User: The target is Thiamine-binding protein domain-containing protein, from Bacteria.

Target sequence: MEPHDSHAAAPSNEPDIHLSLQVLPRVDDERLYPVIDKVIAHIAASGFKYWVGPMETTIQGPLTSLLELVKEAQQICVKEGAERIVSYVKIDYKTRGVAYEEKMAKYS

Starting antibody Fv: VH: QVQLQESGPGLVKPSQTLSLTCSFSGFSLSDIWAAQGWIRQPSGKGLEWLAHIHVEIFKKYNPSLKSRLTISKDTSKNQVSLKITSVTAADTAVYFCAHIDFDEAAIDYWGQGTLVTVSS VL: DIQMTQSTSSLSASVGDRVTITCRASQSYIDVLNWYQQKPGKAVKLLIYYVDNLQSGVPSRFSGSGSGTDYTLTISSLQQEDFATYFCQQLYNHRFTFGQGTKLEIK

Predicted structure:
């Protein structure tokens, strides 16, 4: 390992991970997908890579930042009138990091 | 036609509050796939992101200035505002309003900019 | 805190030249890298988004490339109107970070 690499500017302490998020806010039926769309739009605003699936949205980035997105998703749902939200979170954590392209290459 | 028009004071004294307003035309500020924000550029220097606002509740601020910044959005007037408290000469810059498109993840439209000078 | 570095602050070139402007990120996992053109007295213009996608209305002589920490903007045949300052920019964790800019001047 070269000594100069040890002082590189502000490198990430956390590897990229995958986090899937599904929010289930308790709102009237006609408001459900508009609320979910706002959560997805907020994820899009983050600049992290993300993929919208039929059940959940998967995001690639450092765990701490992605957990902040999970927290902010609850705040969106509350702003939109949900008094209760159930959320499902899955985390694929690998110490060397994950990459969607490597994980999915043979299926594309 | 898409237009972003900054309005500001031109000259502000140190320790005062700098207030800026941007009027948007050709965009709905209710669009959930966009955000609006502010960028500044001191004379002869680079661009510095200050803040942006998404769906009125998500306000993101540059951490180096966050205690001095307040961004707000008035969707009925199609306006976004920025306040910077306790200004110093270091806040002298051209201030741009910005439209951020989430499909491009980019600032797709900028205002022309308005110069604000902080001088005693 | 991600830094974007444009190591060249000024470039001199002639009309018709191929010009390459570089940008380096302090972090290797960036997804969003955009390029902007700034001319005095005019609004800043988005040229390239997501590394290599050309914005609508931007001439095809502009292209972007790169991965990891190293990114380039290329102008394949420089035109008179291309003399401007060019900025790279990253969006990560809701934060916009700009390079210092590269001023392209007529030789």
């Amino acid at each position: 390992m070269e000594p100069h690499d040890s002082h590189a500017a502000a490198p990430s302490n956390e590897p990229d991970i995958h986090l899937s998020l599904q929010v289930l806010p308790r709102v009237d039926d006609e408001r459900l997908y508009p609320v979910i769309d706002k959560v997805i739009a907020h994820i899009a605003a983050s600049g992290f890579k993300y993929w919208v699936g039929p059940m959940e949205t998967t995001i690639q980035g450092p765990l701490t930042s992605l957990l902040e997105l999970v927290k902010e998703a609850q705040q969106i749902c509350v702003k939109e009138g949900a008094e209760r939200i159930v959320s499902y979170v899955k985390i694929d954590y690998k110490t060397r990091g994950v990459a969607y392209e490597e994980k999915m290459a043979k299926y594309s | 036609q898409v237009q972003l028009q900054e309005s500001g004071p031109g000259l502000v004294k140190p320790s005062q509050t700098l207030s800026l307003t941007c009027s948007f035309s050709g965009f709905s500020l209710s669009d959930i796939w966009a955000a609006q924000g502010w960028i500044r550029q001191p004379s002869g220097k680079g661009l510095e992101w200050l803040a942006h606002i998404h769906v009125e509740i998500f306000k993101k601020y540059n951490p180096s200035l966050k205690s001095r910044l307040t961004i707000s959005k008035d969707t009925s007037k199609n306006q976004v505002s920025l306040k910077i408290t306790s200004v110093t000469a270091a806040d002298t810059a051209v201030y741009f309003c910005a439209h951020i498109d989430f499909d491009e993840a980019a600032i797709d439209y900028w205002g022309q900019g308005t110069l604000v000078t902080v001088s005693s | 805190d991600i830094q974007m570095t444009q190591s060249t602050s000024s470039l001199s070139a002639s009309v018709g030249d191929r010009v390459t402007i570089t940008c380096r990120a302090s972090q290797s996992y960036i997804d969003v890298l955009n390029w902007y053109q700034q001319k005095p007295g005019k609004a800043v213009k988005l040229l390239i988004y997501y590394v290599d996608n050309l914005q609508s209305g931007v001439p095809s002589r502009f292209s972007g490339s790169g991965s990891g920490t190293d990114y380039t903007l290329t102008i394949s045949s420089l035109q008179q109107e291309d003399f401007a300052t060019y900025f790279c920019q990253q969006l990560y964790n809701h934060r916009f970070t700009f390079g210092q800019g590269t001023k392209l001047e007529i030789k």

All structures and outcomes here are predicted by a model, and none has been tested experimentally.

With each chain numbered sequentially, what do VH H54N and VL L91D do together?

Expert: The design ranks far lower than the start, which remains the running best. VH H54 originally rests against target A41, and VL L91 against target G47. The variant has no reliable pose. Burying a charge beside glycine could be costly, but either substitution may be responsible.

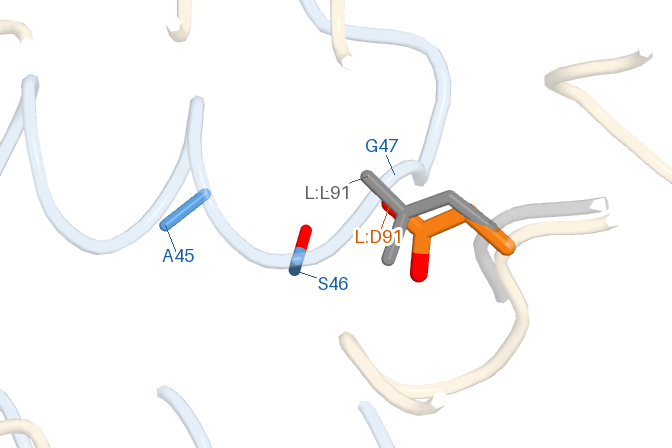
VL L91D, laid onto the earlier pose near target A45, S46 and G47, with the old side chain gray, the new orange and target residues blue. Only one of the repeated predictions is pictured each time, with dashes for its possible hydrogen bonds; the discussion ignores those that don't recur across predictions.

User: What about VL L91N alone?

Expert: It is predicted to weaken binding greatly. No dependable pose emerges, so new contacts are unknown. Target G47 has no side chain, and leucine probably covers that flat spot better than a polar amide can.

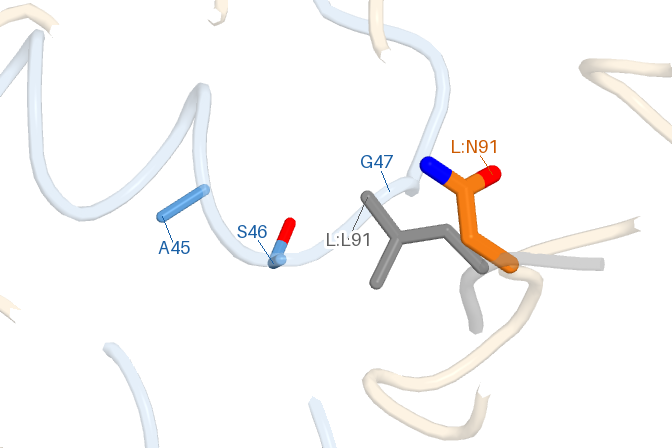
VL L91N beside target A45, S46 and G47.

User: And VL H94T?

Expert: The predicted effect is strongly negative. VL H94 lies against target H42, A45 and S46, with a backbone-to-backbone hydrogen bond to S46. The variant cannot be placed with confidence; short, branched threonine may cover too little of this helix.

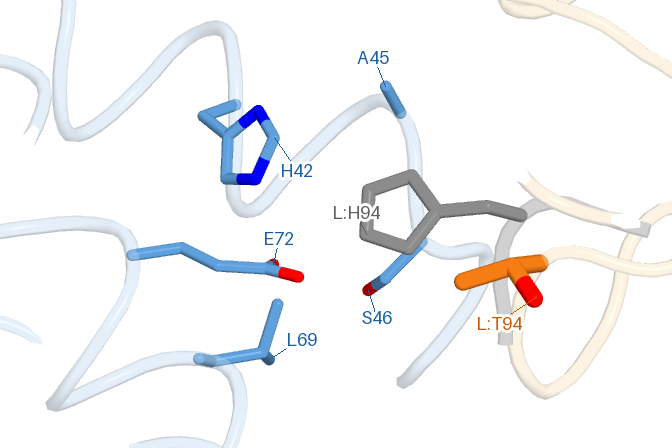
VL H94T near target H42, A45, S46 and L69.

User: How does VH V55L fare?

Expert: It ranks far higher and becomes the running best. Valine at this CDR-H2 position makes no stable target contact, whereas leucine reaches target K38 and I76. Its extra length plausibly gives a hydrophobic fit against the isoleucine and the lysine's carbon chain. The pose also shifts, and VL H94 loses contact with target A45.

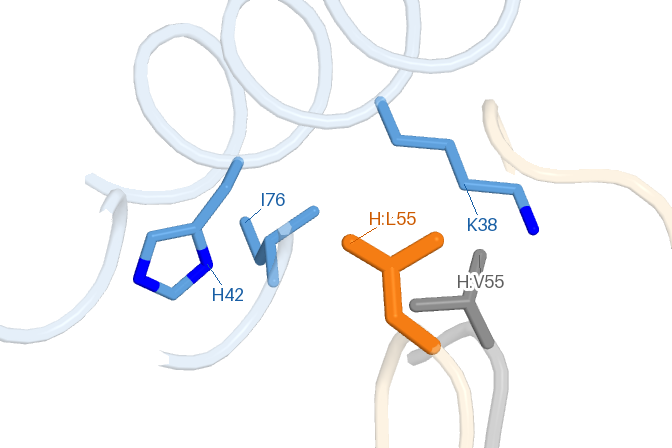
VH V55L with target K38, H42 and I76.

User: Keeping VH L55, what if we add VH A105R and VL Y29N?

Expert: The pair is predicted to strengthen binding, and both join the running best. In CDR-H3, alanine has no lasting contact, but VH R105 lies along target A44, G47 and Y50 and hydrogen-bonds to the backbone of A44 and F48. Arginine's long arm and donor-rich tip suit exposed carbonyls. In CDR-L1, VL N29 hydrogen-bonds to target D16, where tyrosine only grazes D16 and K49. This design cannot separate their contributions.

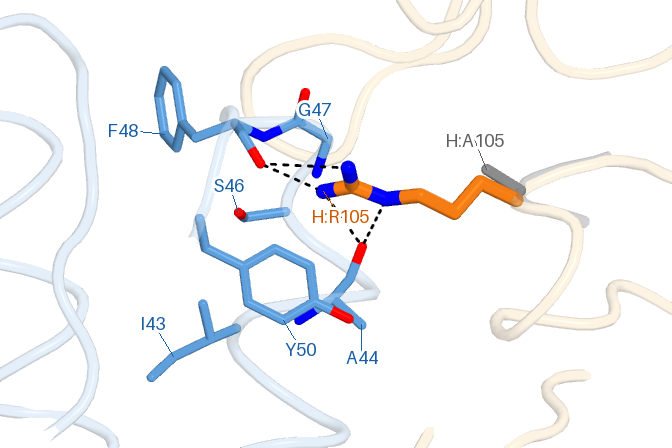
VH A105R with target A44, G47, F48 and Y50.

User: What follows from VH L55D with VL H94Q?

Expert: That design ranks far lower. VH D55 trades contacts with target K38 and I76 for a salt bridge to K79, while VL Q94 keeps the interactions with target S46. VH H54 also leaves target A41, and VH K60 loses its salt bridge to target E72. The new charge pair apparently cannot repay these losses.

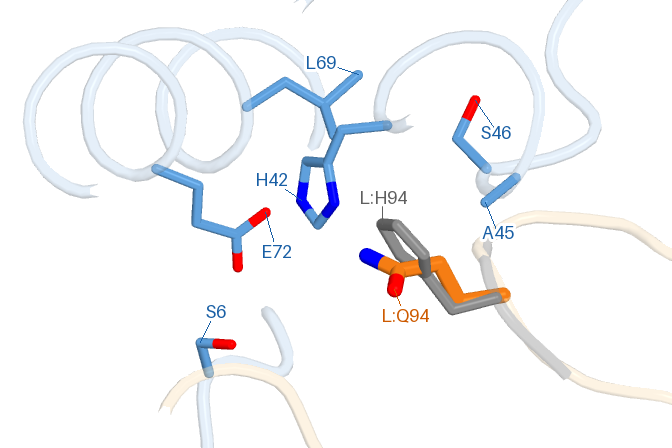
VL H94Q near target H42, A45, S46 and L69.

User: How about VL D31E with VL H94P?

Expert: Binding is predicted to weaken sharply. VL E31 adds a salt bridge to target K49, but VL P94 loses the contact and backbone bond with target S46, possibly because proline lacks an amide hydrogen and constrains the loop. Despite some new contacts elsewhere, the hydrogen bonds from VL N29 to target D16 and VL N93 to target S65 also disappear.

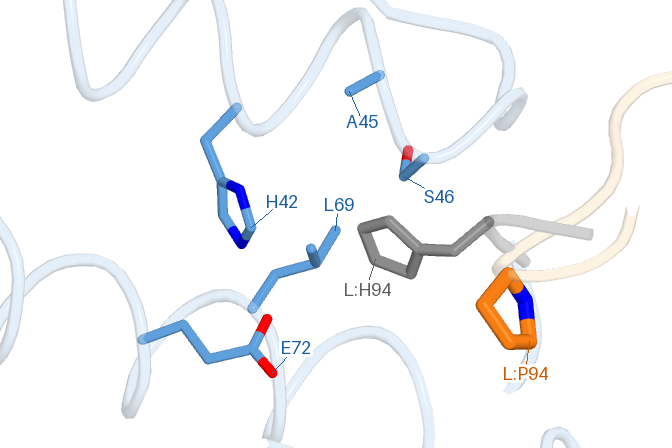
VL H94P near target H42, A45, S46 and L69.

User: What do VH F102T and VH R105K do?

Expert: Their predicted effect is strongly negative. VH T102 touches target A44 as well as A45, which phenylalanine already contacts. VH K105 retains only target G47 and loses arginine's backbone hydrogen bonds. Positive charge alone seems insufficient, although the threonine may share the blame.

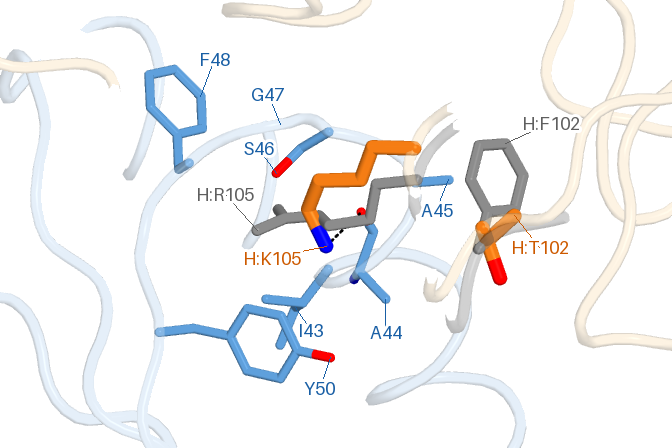
VH R105K and F102T with target A44, A45, G47, F48 and Y50.

User: And VH I32L with VL N93M?

Expert: This ranks far below the running best. In CDR-H1, VH L32 keeps target D37 and K38 but loses A41. VL M93 preserves the backbone bond to target S46 and contact with F48, but cannot replace asparagine's hydrogen bond to S65. Either loss could matter.

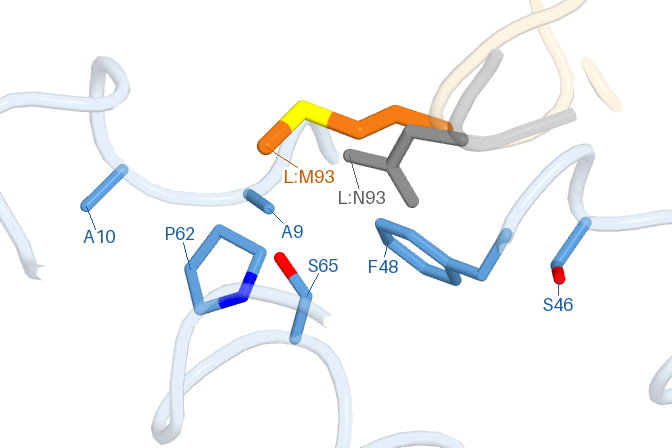
VL N93M with target S46, F48, P62 and S65.

User: What happens with VH L55N and VL D31W?

Expert: They are predicted to weaken binding greatly. VH N55 gives up target K38 and I76 and merely brushes K79. VL W31 sits against target K49, as aspartate does. The lost hydrophobic contact is the more visible explanation, though it is not isolated.

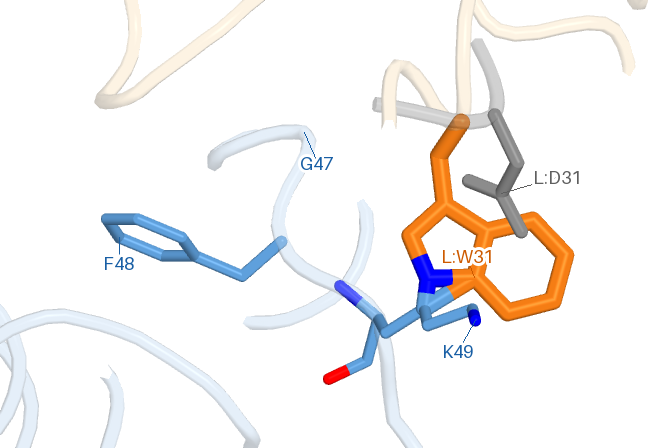
VL D31W beside target G47, F48 and K49.

User: Suppose VH L55N comes with VH R105D instead?

Expert: The design ranks far lower. Without a trustworthy pose, its contacts are unknown. It removes both the leucine that meets target K38 and I76 and the arginine that bonds to the target backbone, where aspartate would probably be a poor partner for carbonyl oxygens.

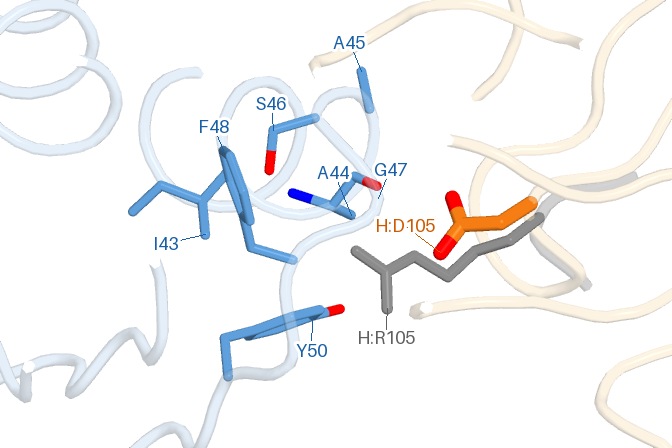
VH R105D, laid onto the earlier pose near target A44, G47, F48 and Y50.

User: What does VH R105I do by itself?

Expert: The predicted effect is negative. Isoleucine only skims target A44, losing the backbone hydrogen bonds and the contacts with G47 and Y50. This single substitution supports a contribution from arginine itself, likely through reach and hydrogen bonding.

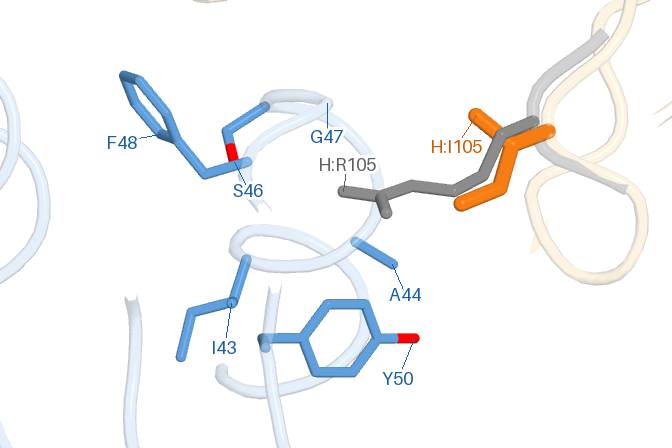
VH R105I with target A44, G47, F48 and Y50.

User: And VL N29S by itself?

Expert: It ranks about the same, so the running best keeps VL N29. Serine loses the hydrogen bond to target D16 and only grazes D16 and K49, while VH E56 gains contact with target K79. The D16 bond appears dispensable, suggesting that VH R105 supplies most of their earlier joint gain.

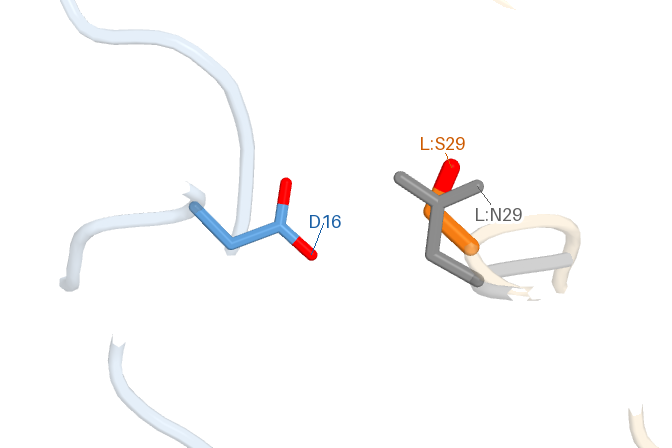
VL N29S beside target D16.

User: How do VH I32P and VL H94F fare?

Expert: The design ranks higher, and both substitutions enter the running best. VL F94 keeps histidine's interactions with target S46 and adds H42, A45 and L69, so its larger nonpolar ring may fit better between these helices. VH P32 keeps target K38 but releases D37 and A41. Meanwhile, VH W33 gains contact and a hydrogen bond with target D37, and VH H54 reaches target H42. Neither substitution can be credited alone.

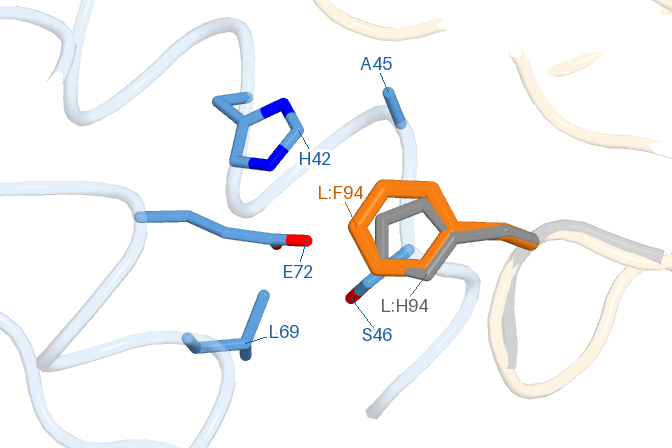
VL H94F with target H42, A45, S46 and L69.

User: From there, what about VH L55T and VH R105V?

Expert: Predicted binding weakens greatly. VH T55 has no stable contact in place of target K38 and I76, and VH V105 lacks arginine's hydrogen bonds and scarcely reaches target A44. Both seem too short. VH H54 and I57 also lose target A41 and Q75, respectively.

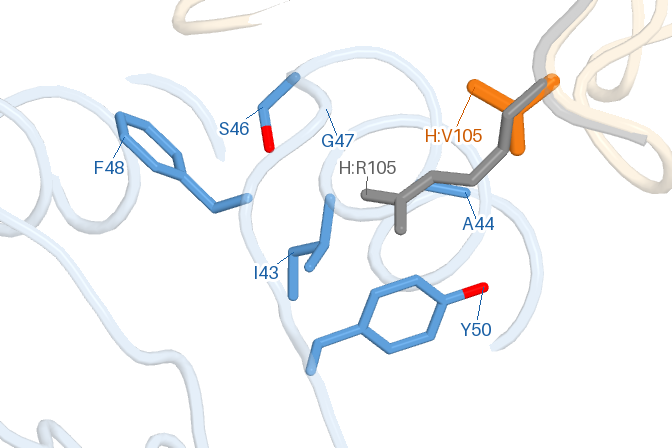
VH R105V with target A44, G47, F48 and Y50.

User: What is the effect of VH F102V with VL D31F?

Expert: The predicted effect is roughly neutral, and neither is carried forward. VH V102 meets target A41, A44 and A45, where phenylalanine meets only A45. VL F31 keeps the contact with target K49, and VH H54 gains a hydrogen bond to target H42. The added contacts bring no clear benefit; these positions may be tolerant, or their effects may cancel.

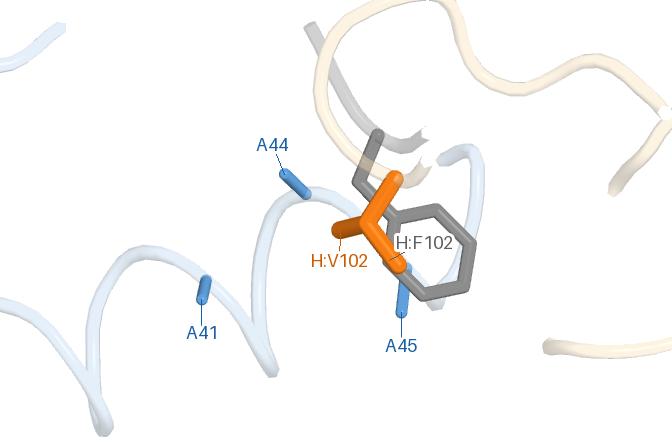
VH F102V with target A41, A44 and A45.

User: And VH L55N with VL N93M?

Expert: It ranks lower than the running best. VH N55 loses target K38 and only brushes I76 and K79. VL M93 picks up target A10 but drops the hydrogen bond to S65, while VH H54 and I57 again lose target A41 and Q75. The pair likely suffers from putting a polar group at a hydrophobic site and a nonpolar one at a hydrogen-bonding site.

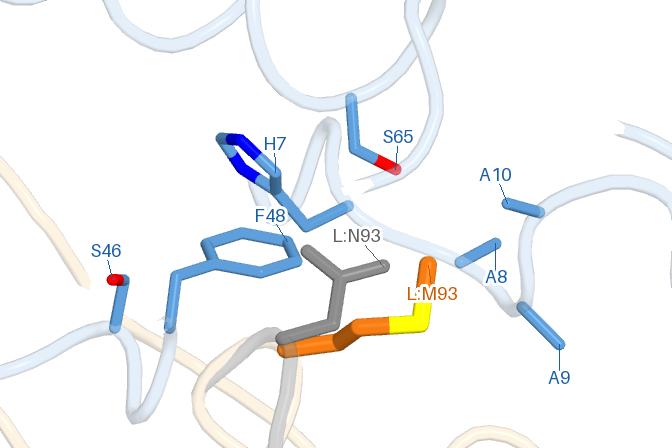
VL N93M with target A10, S46, F48 and S65.

User: Which design is best overall?

Expert: The one carrying VH I32P, V55L and A105R with VL Y29N and H94F. It ranks far higher than the start, and its interface is predicted with confidence.

Final sequence: VH: QVQLQESGPGLVKPSQTLSLTCSFSGFSLSDPWAAQGWIRQPSGKGLEWLAHIHLEIFKKYNPSLKSRLTISKDTSKNQVSLKITSVTAADTAVYFCAHIDFDERAIDYWGQGTLVTVSS VL: DIQMTQSTSSLSASVGDRVTITCRASQSNIDVLNWYQQKPGKAVKLLIYYVDNLQSGVPSRFSGSGSGTDYTLTISSLQQEDFATYFCQQLYNFRFTFGQGTKLEIK

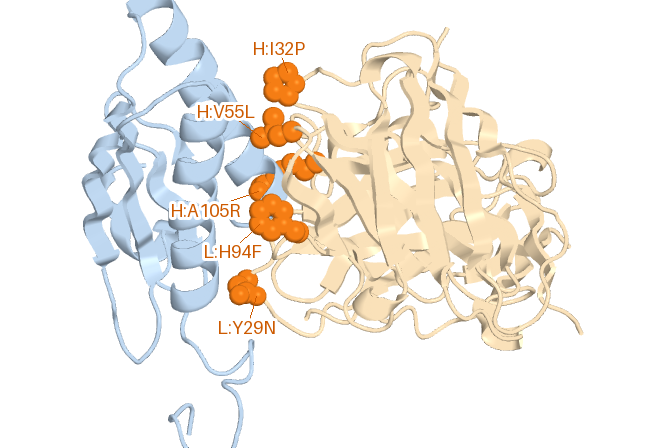
The whole final complex, with the target pale blue, the binder pale orange and side chains that differ from the start as orange spheres.

User: What does this target want from a binder?

Expert: The predictions favor covering the target helix from D37 to S46, the loop after it and the helical face around I76. They prefer leucine at VH 55, against target K38 and I76, and arginine at VH 105, bonding to the backbone of target A44 and F48. In CDR-L3 they favor VL L91 over target G47, VL N93 bonding to target S65, and a ring at VL 94 that preserves the backbone bond to target S46. The evidence for VL N93 and F94, like that for VH P32, comes only from paired substitutions.

VH W33, H54 and F58 add aromatic contacts, and VH E56 and K60 form salt bridges with target K79 and E72, though none is varied alone. VL 29 appears more forgiving, as perhaps are VL 31 and VH 102.

The predictions disfavor short or polar residues at VH 55, replacing the arginine at VH 105, polar residues at VL 91, methionine at VL 93, and threonine, glutamine or proline at VL 94, with several of these judged only in pairs.